User: The target is a bacterial ModE family transcriptional regulator: MEIRFKIWVENDGVTLFGHGVEELLKGIDECRSLFAAAKKLKMSYRAAWGKIKDAEKRTGMQLVVTNGRKGMHLTENAQRIIMEFAKLENNVNELLHNCSNSLPIQDRESLQNTSATRPAPQTLEHSRLHMPHRAYA
The starting antibody Fv is: VH: EVQLQESGPGLAKPSQTLSLTCSVTGSSITDGLWNWIRKFPGNKLEYMGYIDYAGDTYYNPSLKSQISITRDTSKNHYYLQLNSVTTEDTATYYCARGFFYQPSFAVWGTGTTVTVSS VL: DIVLTQSPASLPVSLGQRATISCRASKSVTYRSSSYMHWYQQKPGQPPKPLIYLASRLQSGVPARFSGSGSGTDFTLNIHPVEEEDAATYYCQHSRNRPWTFGGGTKLEIK

Predicted starting complex, target first:
Amino acid sequence: MEIRFKIWVENDGVTLFGHGVEELLKGIDECRSLFAAAKKLKMSYRAAWGKIKDAEKRTGMQLVVTNGRKGMHLTENAQRIIMEFAKLENNVNELLHNCSNSLPIQDRESLQNTSATRPAPQTLEHSRLHMPHRAYA
Amino acid sequence: EVQLQESGPGLAKPSQTLSLTCSVTGSSITDGLWNWIRKFPGNKLEYMGYIDYAGDTYYNPSLKSQISITRDTSKNHYYLQLNSVTTEDTATYYCARGFFYQPSFAVWGTGTTVTVSS
Amino acid sequence: DIVLTQSPASLPVSLGQRATISCRASKSVTYRSSSYMHWYQQKPGQPPKPLIYLASRLQSGVPARFSGSGSGTDFTLNIHPVEEEDAATYYCQHSRNRPWTFGGGTKLEIK
């Protein structure tokens, strides 16, 4: 069993970037080429360019620079972003791996037991206990 | 071009602390993920741990009571310390550069062999 | 820990033929459509050299006769056609979860 997750970054409810931009930046860092990175991710050059430029607009940061024959490189900001994002993803994965055995998944002994065993009625109460309290700050 | 070179004592006695240095040129150790990996005489590879761009560490749980990884950013070196070694710590020790987002170890040092014997 | 089992341990192959090396993981190393399995070549007296990353992507500078495939728990490195310089030990390695682990190695010998 594996717990899955998605992470993206927002500012005041506006998505700045997520996994798609992260993968493209990683590809650029490896290949020194937006065209090569786009090809590896099976997207057109125009779509990849648009994704990068939209992310730059939303973040207010330059993410890539082109150095002529030396190709395309990540800025220091982009390098830091992909390192921090990947570090965060690794830590969450490790946390979730450690927690996967704690989920109240239907166990095989419960499946083997007859109707005489009362299954965990607590499962029904989990949905009632989470009444969200809205706080405006 | 990024280059890594290990250095160490070659020989250690049981119960001693093993100290190794990785000297890095061509990149700052504040960029990326800086790893230690060892290869035992039976050709098995073991991942030992890392120190990252921010100075945070990870140690393989099999080694966590023995291992320490540190760095000196001014020298652009990072270090492995392994306490209370036994003959089972005889191996070739490699330093290697990686990234959280780049899934393979892209650049390796040449390796340094350490023999632990009485 | 995810255990990687490589087979065969030793693989003699004639020049020009196909070499196929298997790596099986004790748990899936596939996450969000990426397979976190990597392959290295190591010759005596040298450090490991990266060949394949993310199961099937060729490392820069590696000849096209190397290819990787697989997903989940079952992965394969193929070399076709085998050349003399391919005599080496080959390792798989996963990066799905820490600690990262290696396979036991496959020694390719040219006959």
């Amino acid at each position: 069993m594996e717990i899955r997750f998605k992470i993206w970054v927002e500012n005041d409810g506006v998505t700045l970037f997520g996994h798609g931009v992260e993968e493209l930046l990683k590809g650029i860092d490896e290949c020194r080429s937006l065209f090569a990175a786009a090809k590896k991710l099976k997207m057109s050059y125009r779509a990849a360019w648009g994704k990068i430029k939209d992310a730059e607009k939303r973040t207010g940061m330059q993410l890539v620079v082109t150095n002529g024959r030396k190709g395309m490189h990540l800025t220091e900001n982009a390098q830091r972003i992909i390192m921090e994002f990947a570090k965060l993803e690794n830590n969450v994965n490790e946390l979730l791996h450690n927690c996967s055995n704690s989920l109240p998944i239907q166990d095989r002994e419960s499946l083997q037991n007859t109707s005489a065993t009362r299954p965990a009625p607590q499962t029904l109460e989990h949905s009632r206990l989470h009444m969200p309290h809205r706080a405006y700050a | 071009e990024v280059q890594l070179q290990e250095s160490g004592p070659g020989l250690a006695k049981p119960s001693q602390t093993l100290s190794l240095t990785c000297s890095v040129t061509g990149s700052s150790i504040t960029d990326g993920l800086w790893n230690w990996i060892r290869k035992f005489p039976g050709n098995k590879l073991e991942y030992m741990g890392y120190i990252d761009y921010a100075g945070d560490t990870y140690y393989n749980p099999s080694l966590k009571s023995q291992i320490s990884i540190t760095r000196d950013t001014s020298k652009n070196h990072y270090y492995l310390q392994l306490n209370s070694v036994t003959t089972e710590d005889t191996a070739t020790y490699y330093c290697a550069r990686g990234f959280f987002y780049q899934p393979s170890f892209a650049v390796w040092g040449t390796g340094t062999t350490v023999t632990v014997s009485s | 820990d995810i255990v990687l089992t490589q087979s065969p341990a030793s693989l003699p192959v004639s020049l020009g033929q196909r070499a196929t090396i298997s790596c099986r993981a004790s748990k899936s190393v596939t996450y969000r459509s990426s397979s976190y399995m990597h392959w290295y070549q190591q010759k005596p007296g040298q450090p490991p050299k990266p060949l394949i990353y993310l199961a099937s992507r060729l490392q820069s500078g590696v000849p096209a006769r190397f290819s990787g495939s697989g997903s989940g728990t079952d992965f394969t490195l193929n070399i076709h056609p085998v050349e003399e310089e391919d005599a080496a030990t080959y390792y798989c390695q996963h990066s799905r979860n820490r600690p990262w682990t290696f396979g036991g190695g496959t020694k390719l010998e040219i006959k």
Where do they meet?

Expert: Mostly along the target's helices. The structures and binding changes here are all predictions, not measurements. Binder residues carry H: or L: for heavy or light chain, target residues have no prefix, and numbering is sequential along each chain.

H:Y53, H:F100 and H:Y101 cover the stretch from Q79 to N90, while H:D52 and H:D56 pair with K87. L:R96 and L:R98 form salt bridges with E2 and E94.

User: What does H:G32->L/H:Y101->F/L:S28->R do?

Expert: It is predicted to weaken binding, so the start remains the parent. Phenylalanine lacks the hydroxyl of H:Y101, which hydrogen-bonds to D29 and Q79, and leucine adds bulk near M83. The mutant cannot be placed reliably, however, so the cause is unclear.

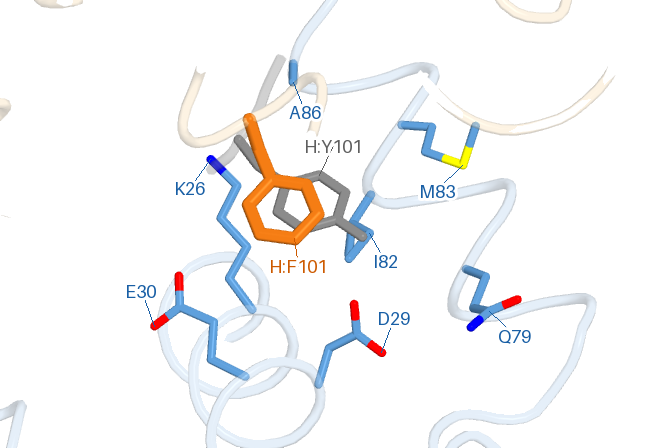
H:Y101->F near D29, Q79 and M83, with the old side chain gray, the new one orange and target residues blue. These views use one predicted model apiece and draw its polar contacts as dashes; the discussion ignores those that don't recur across predictions.

User: And H:F100->W/L:K27->F/L:Y31->F?

Expert: This is predicted to improve binding and becomes the parent. In CDR-H3, the larger H:W100 keeps A86, K87 and N90 and reaches M83, as H:F99 now does. In CDR-L1, L:F31 trades a hydrogen bond to the F5 backbone for packing against E2 and F5, while L:F27 finds no stable partner. Extra burial may outweigh the lost bond from H:Y101 to D29, but no single mutation can be credited.

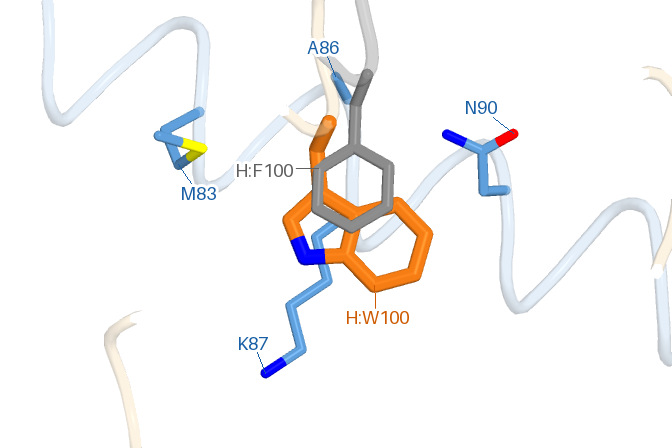
H:F100->W beside M83, A86, K87 and N90.

User: What about L:N97->L alone?

Expert: It is predicted to strengthen binding and is carried forward. This CDR-L3 asparagine only grazes E94, whereas leucine rests against E94 and H97. L:F27 also gains H97, and L:F31 gains N93. Leucine probably suits the nonpolar parts of this polar patch: the glutamate's carbon chain and the histidine's ring face.

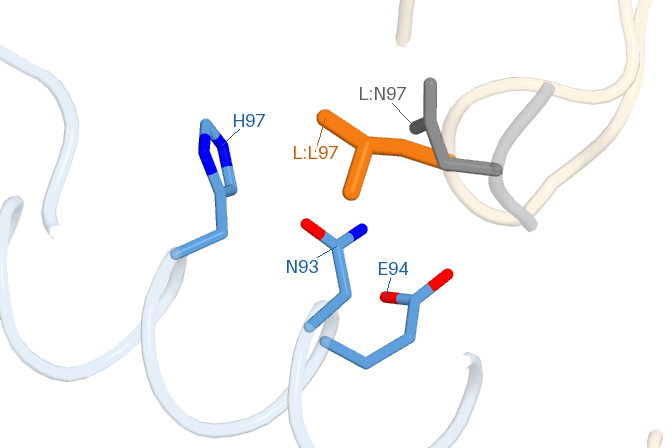
L:N97->L beside N93, E94 and H97.

User: How does H:W100->D/H:Y101->N/L:Y53->K fare?

Expert: It is far inferior by the score, and the parent stays. H:D100 loses the tryptophan's contacts, H:N101 retains only I82, and framework position L:53 loses its hydrogen bond to E30. The pose shifts. Small polar groups seem poor cover for the hydrophobic surface around M83.

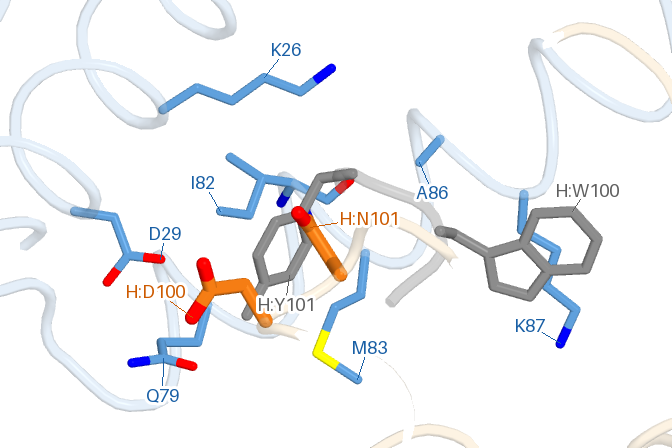
H:Y101->N and H:W100->D near I82, M83, A86 and K87.

User: And H:W100->F/H:Q102->T/L:R98->S?

Expert: This is predicted to impair binding and is dropped. In a shifted pose, H:F100 keeps K87 but leaves M83, A86 and N90 for R134 and A137. L:S98 hydrogen-bonds to E94 but cannot replace the salt bridge, and H:T102 makes only marginal contact.

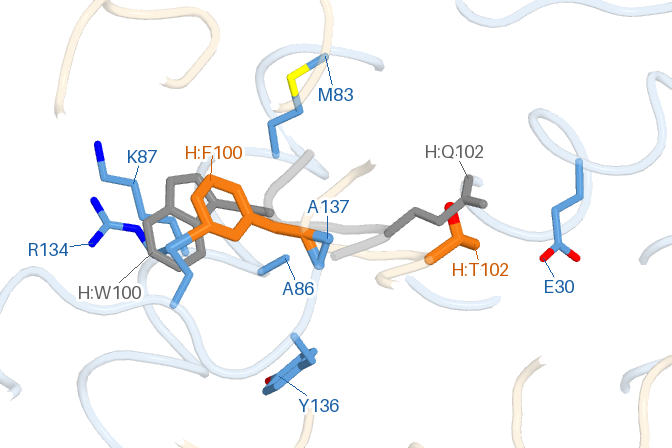
H:W100->F and H:Q102->T with E30, M83, K87, R134 and A137.

User: What does L:T30->I do?

Expert: Predicted binding is about unchanged, so the parent stays. This CDR-L1 threonine has no regular partner, and isoleucine merely brushes E2. The pose shifts and L:R32 loses a hydrogen bond to H19, with no evident net cost.

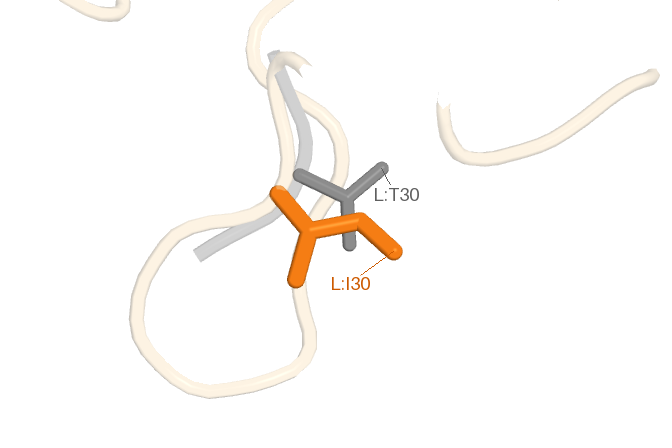
L:T30->I, with no target residue near enough to draw.

User: What about L:S34->G/L:L97->S/L:R98->K?

Expert: It is predicted to weaken binding and is set aside. Serine gives up the leucine's packing. L:K98 keeps a backbone hydrogen bond to E94 but loses the salt bridge, suggesting that charge alone is insufficient. The pairing of L:R96 with E2 also disappears, while L:34 has no lasting contact either way.

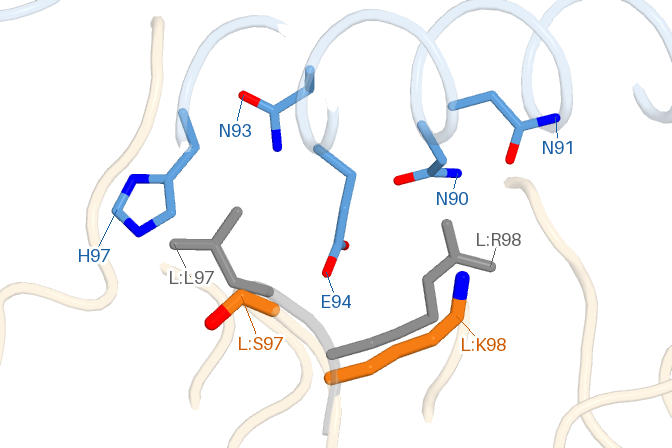
L:R98->K and L:L97->S near N91, E94 and H97.

User: And H:Q102->T/L:F31->S/L:L97->N?

Expert: The mutant is inferior by the score and is not kept. L:S31 hydrogen-bonds to N93 but abandons F5, the pose moves, and L:R96 loses E2. L:N97 still lies against E94 and H97, and H:T102 only skims E30, so the lost ring and salt bridge are plausible causes.

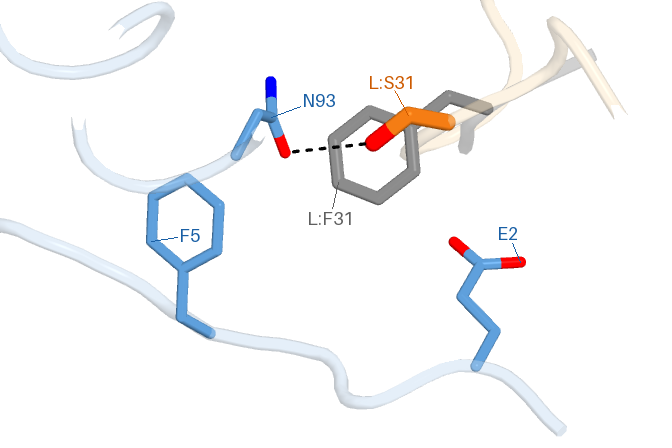
L:F31->S beside E2, F5 and N93.

User: How about H:W100->F/L:L97->N/L:R98->Y?

Expert: It is predicted to impair binding greatly, so the parent stands. H:F100 loses M83, L:N97 disengages, and L:Y98 exchanges the arginine's hold on E94 for a hydrogen bond to N90. The pose shifts, and losing contacts from both CDR3 loops together may explain the large drop.

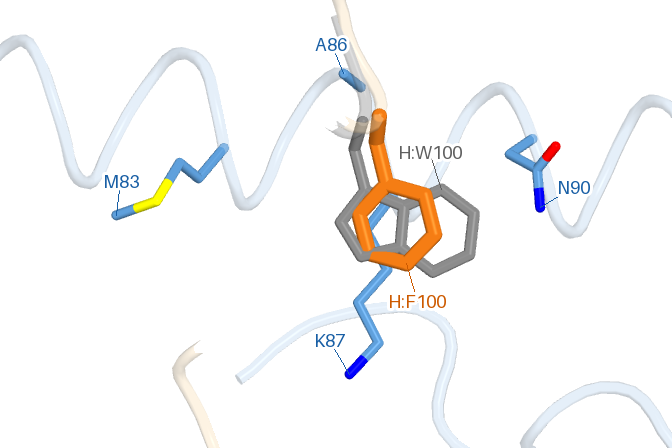
H:W100->F near M83, A86, K87 and N90, with the old binder laid onto the new pose.

User: And H:W100->V/H:Y101->F/L:F31->Y?

Expert: This is predicted to weaken binding and is discarded. Valine keeps only M83, apparently too small to span the helix to N90. In the altered pose, H:F101 and H:F99 lose M83, L:Y31 loses F5, and L:Y53 no longer hydrogen-bonds to E30.

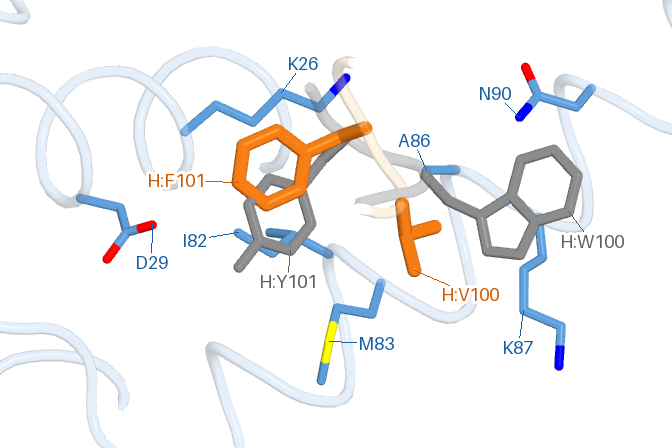
H:Y101->F and H:W100->V near K26, I82, M83 and N90.

User: What does H:Y101->L/L:F31->K/L:R57->N do?

Expert: By the score it is far inferior, leaving the parent in place. H:L101 holds K26 and I82, but the binder shifts and H:99, H:100 and H:101 all lose M83. L:K31 loses F5, and in CDR-L2 L:N57 gives up a faint contact with E30. Uncovering both hydrophobic spots probably matters most.

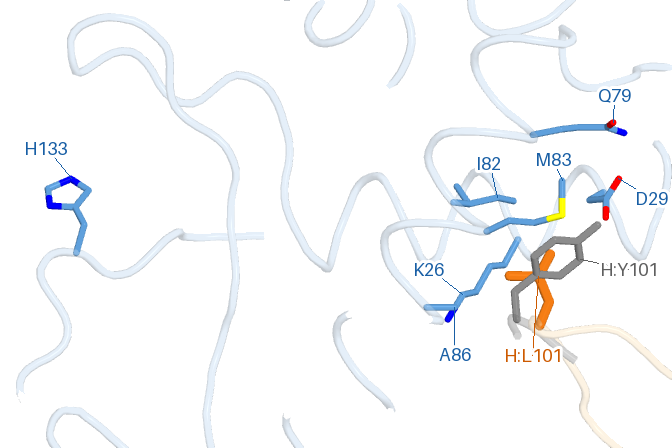
H:Y101->L beside K26, I82, M83 and A86.

User: What about L:T30->I/L:R32->K/L:R96->K?

Expert: It is superior by the score and becomes the parent. L:R32 hydrogen-bonds to H19 and the F5 backbone. Lysine instead lies against H19 and E89, keeping the E89 salt bridge and adding one to E22, though close to the like-charged K26. L:K96 still pairs with E2 but loses a hydrogen bond to N93.

As the pose adjusts, L:F27 gains E2 and L:F31 gains E89. Since L:T30->I alone is neutral, the lysines are likelier contributors, but neither is tested by itself.

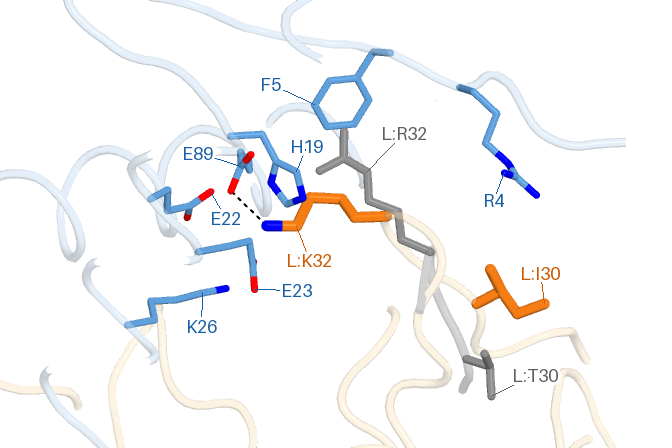
L:R32->K and L:T30->I with H19, E22, K26 and E89.

User: And H:W100->F/L:F27->K/L:K32->R?

Expert: These reversions are predicted to impair binding and are not adopted. H:F100 and H:F99 lose M83, L:K27 gives up packing against E2 and H97, and L:R32 regains the F5 backbone but forfeits E22. Any of these losses could contribute.

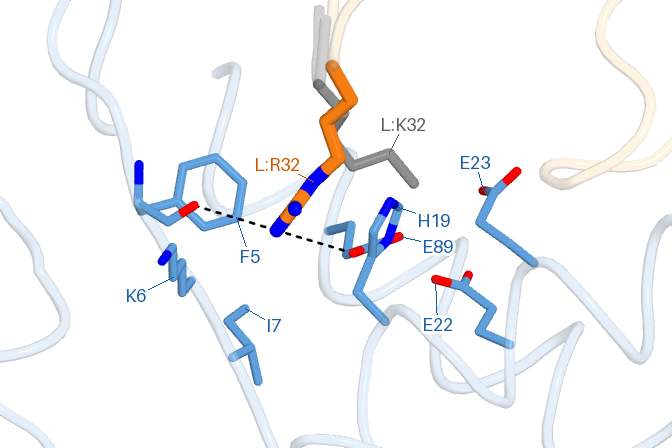
L:K32->R near F5, H19, E22 and E89.

User: How does H:G32->A fare?

Expert: It is level with the parent by the score and is not kept. Glycine and alanine both just brush M83 from CDR-H1, so the added methyl seems to bury little.

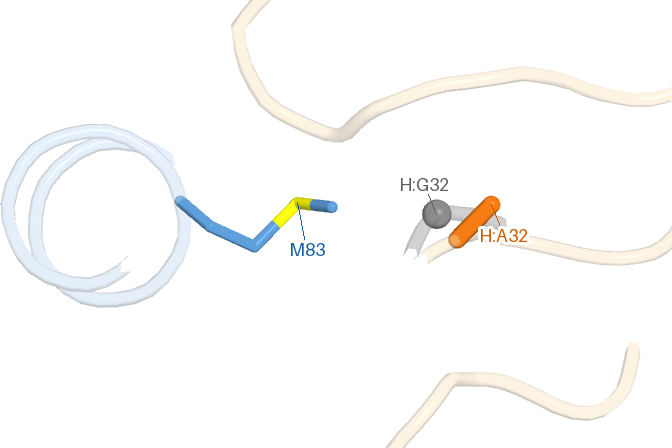
H:G32->A beside M83.

User: And H:F99->S?

Expert: Predicted binding stays about the same, and the parent is retained. Serine loses this CDR-H3 ring's contact with M83. That contact appears dispensable, perhaps because H:Y53, H:W100 and H:Y101 still cover the methionine.

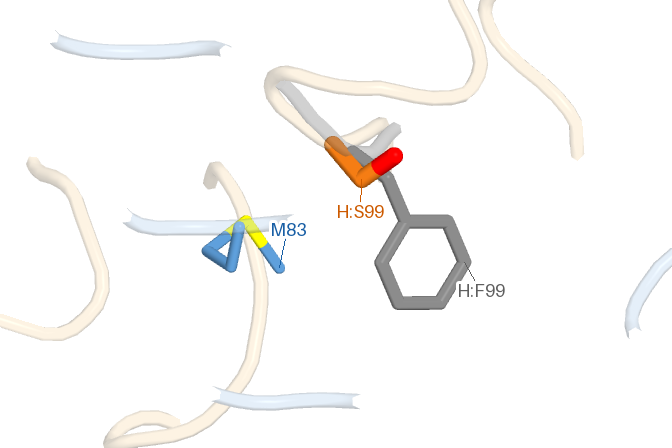
H:F99->S beside M83.

User: What about L:S28->K/L:K96->Y/L:L97->Q?

Expert: It is predicted to weaken binding and is dropped. Tyrosine cannot form the E2 salt bridge, L:Q97 hydrogen-bonds to H97 but leaves E94, and L:F27 loses E2. New contacts from L:K28 to E2 and a hydrogen bond from L:K32 to H19 apparently do not compensate.

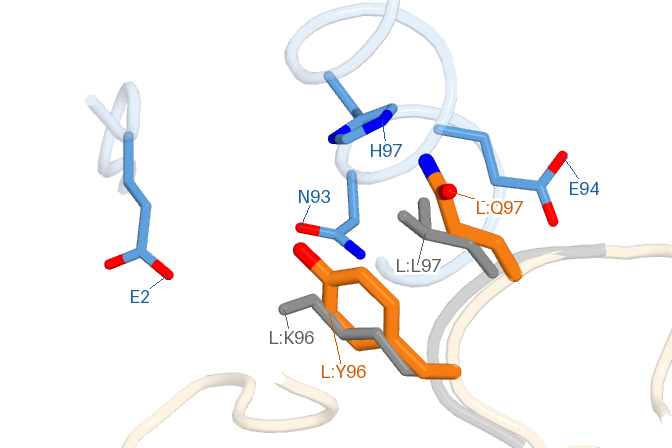
L:L97->Q and L:K96->Y near E2, N93, E94 and H97.

User: And L:F27->Y?

Expert: It leaves predicted binding essentially unchanged, so the parent stays. The ring still rests on H97, and a hydrogen bond to the M1 backbone replaces packing against E2, seemingly an even trade.

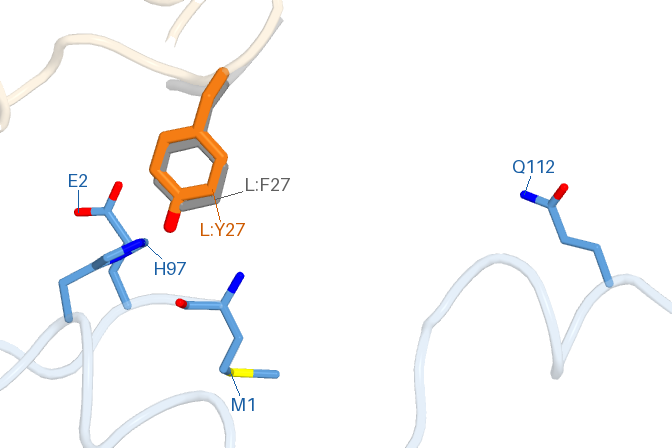
L:F27->Y beside M1, E2 and H97.

User: Which design is best overall?

Expert: The current parent, carrying H:F100->W/L:K27->F/L:T30->I/L:Y31->F/L:R32->K/L:R96->K/L:N97->L. It is far superior to the start by the score, with moderate confidence in its modelled interface.

Its sequence is: VH: EVQLQESGPGLAKPSQTLSLTCSVTGSSITDGLWNWIRKFPGNKLEYMGYIDYAGDTYYNPSLKSQISITRDTSKNHYYLQLNSVTTEDTATYYCARGFWYQPSFAVWGTGTTVTVSS VL: DIVLTQSPASLPVSLGQRATISCRASFSVIFKSSSYMHWYQQKPGQPPKPLIYLASRLQSGVPARFSGSGSGTDFTLNIHPVEEEDAATYYCQHSKLRPWTFGGGTKLEIK

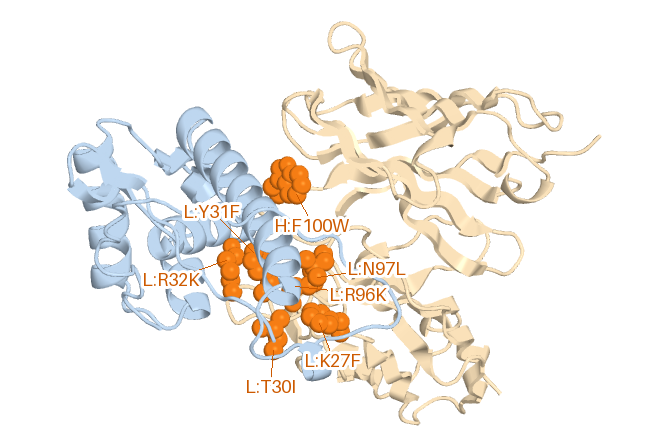
The final complex, with the target pale blue, the binder pale orange and side chains differing from the start as orange spheres.

User: What does this target want from a binder?

Expert: The predictions favor broad aromatic cover around I82, M83 and A86, supplied by H:Y53, H:W100 and H:Y101. On the light chain they favor phenylalanine at L:31 against F5, an aromatic ring at L:27 near H97, and leucine at L:97 against E94 and H97. Only the leucine's benefit is shown in isolation.

Complementary charges surround this packing: L:K32 with E22 and E89, a basic L:96 with E2, and L:R98 with E94. H:D52 and H:D56 pair with K87, though they and H:Y53 are never varied.

H:F99->S, H:G32->A and L:T30->I make little predicted difference. Judging from combined mutations, the predictions favor avoiding smaller side chains at H:100 and H:101, polar replacements at L:31 and L:97, and anything that breaks the salt bridges to E2 or E94.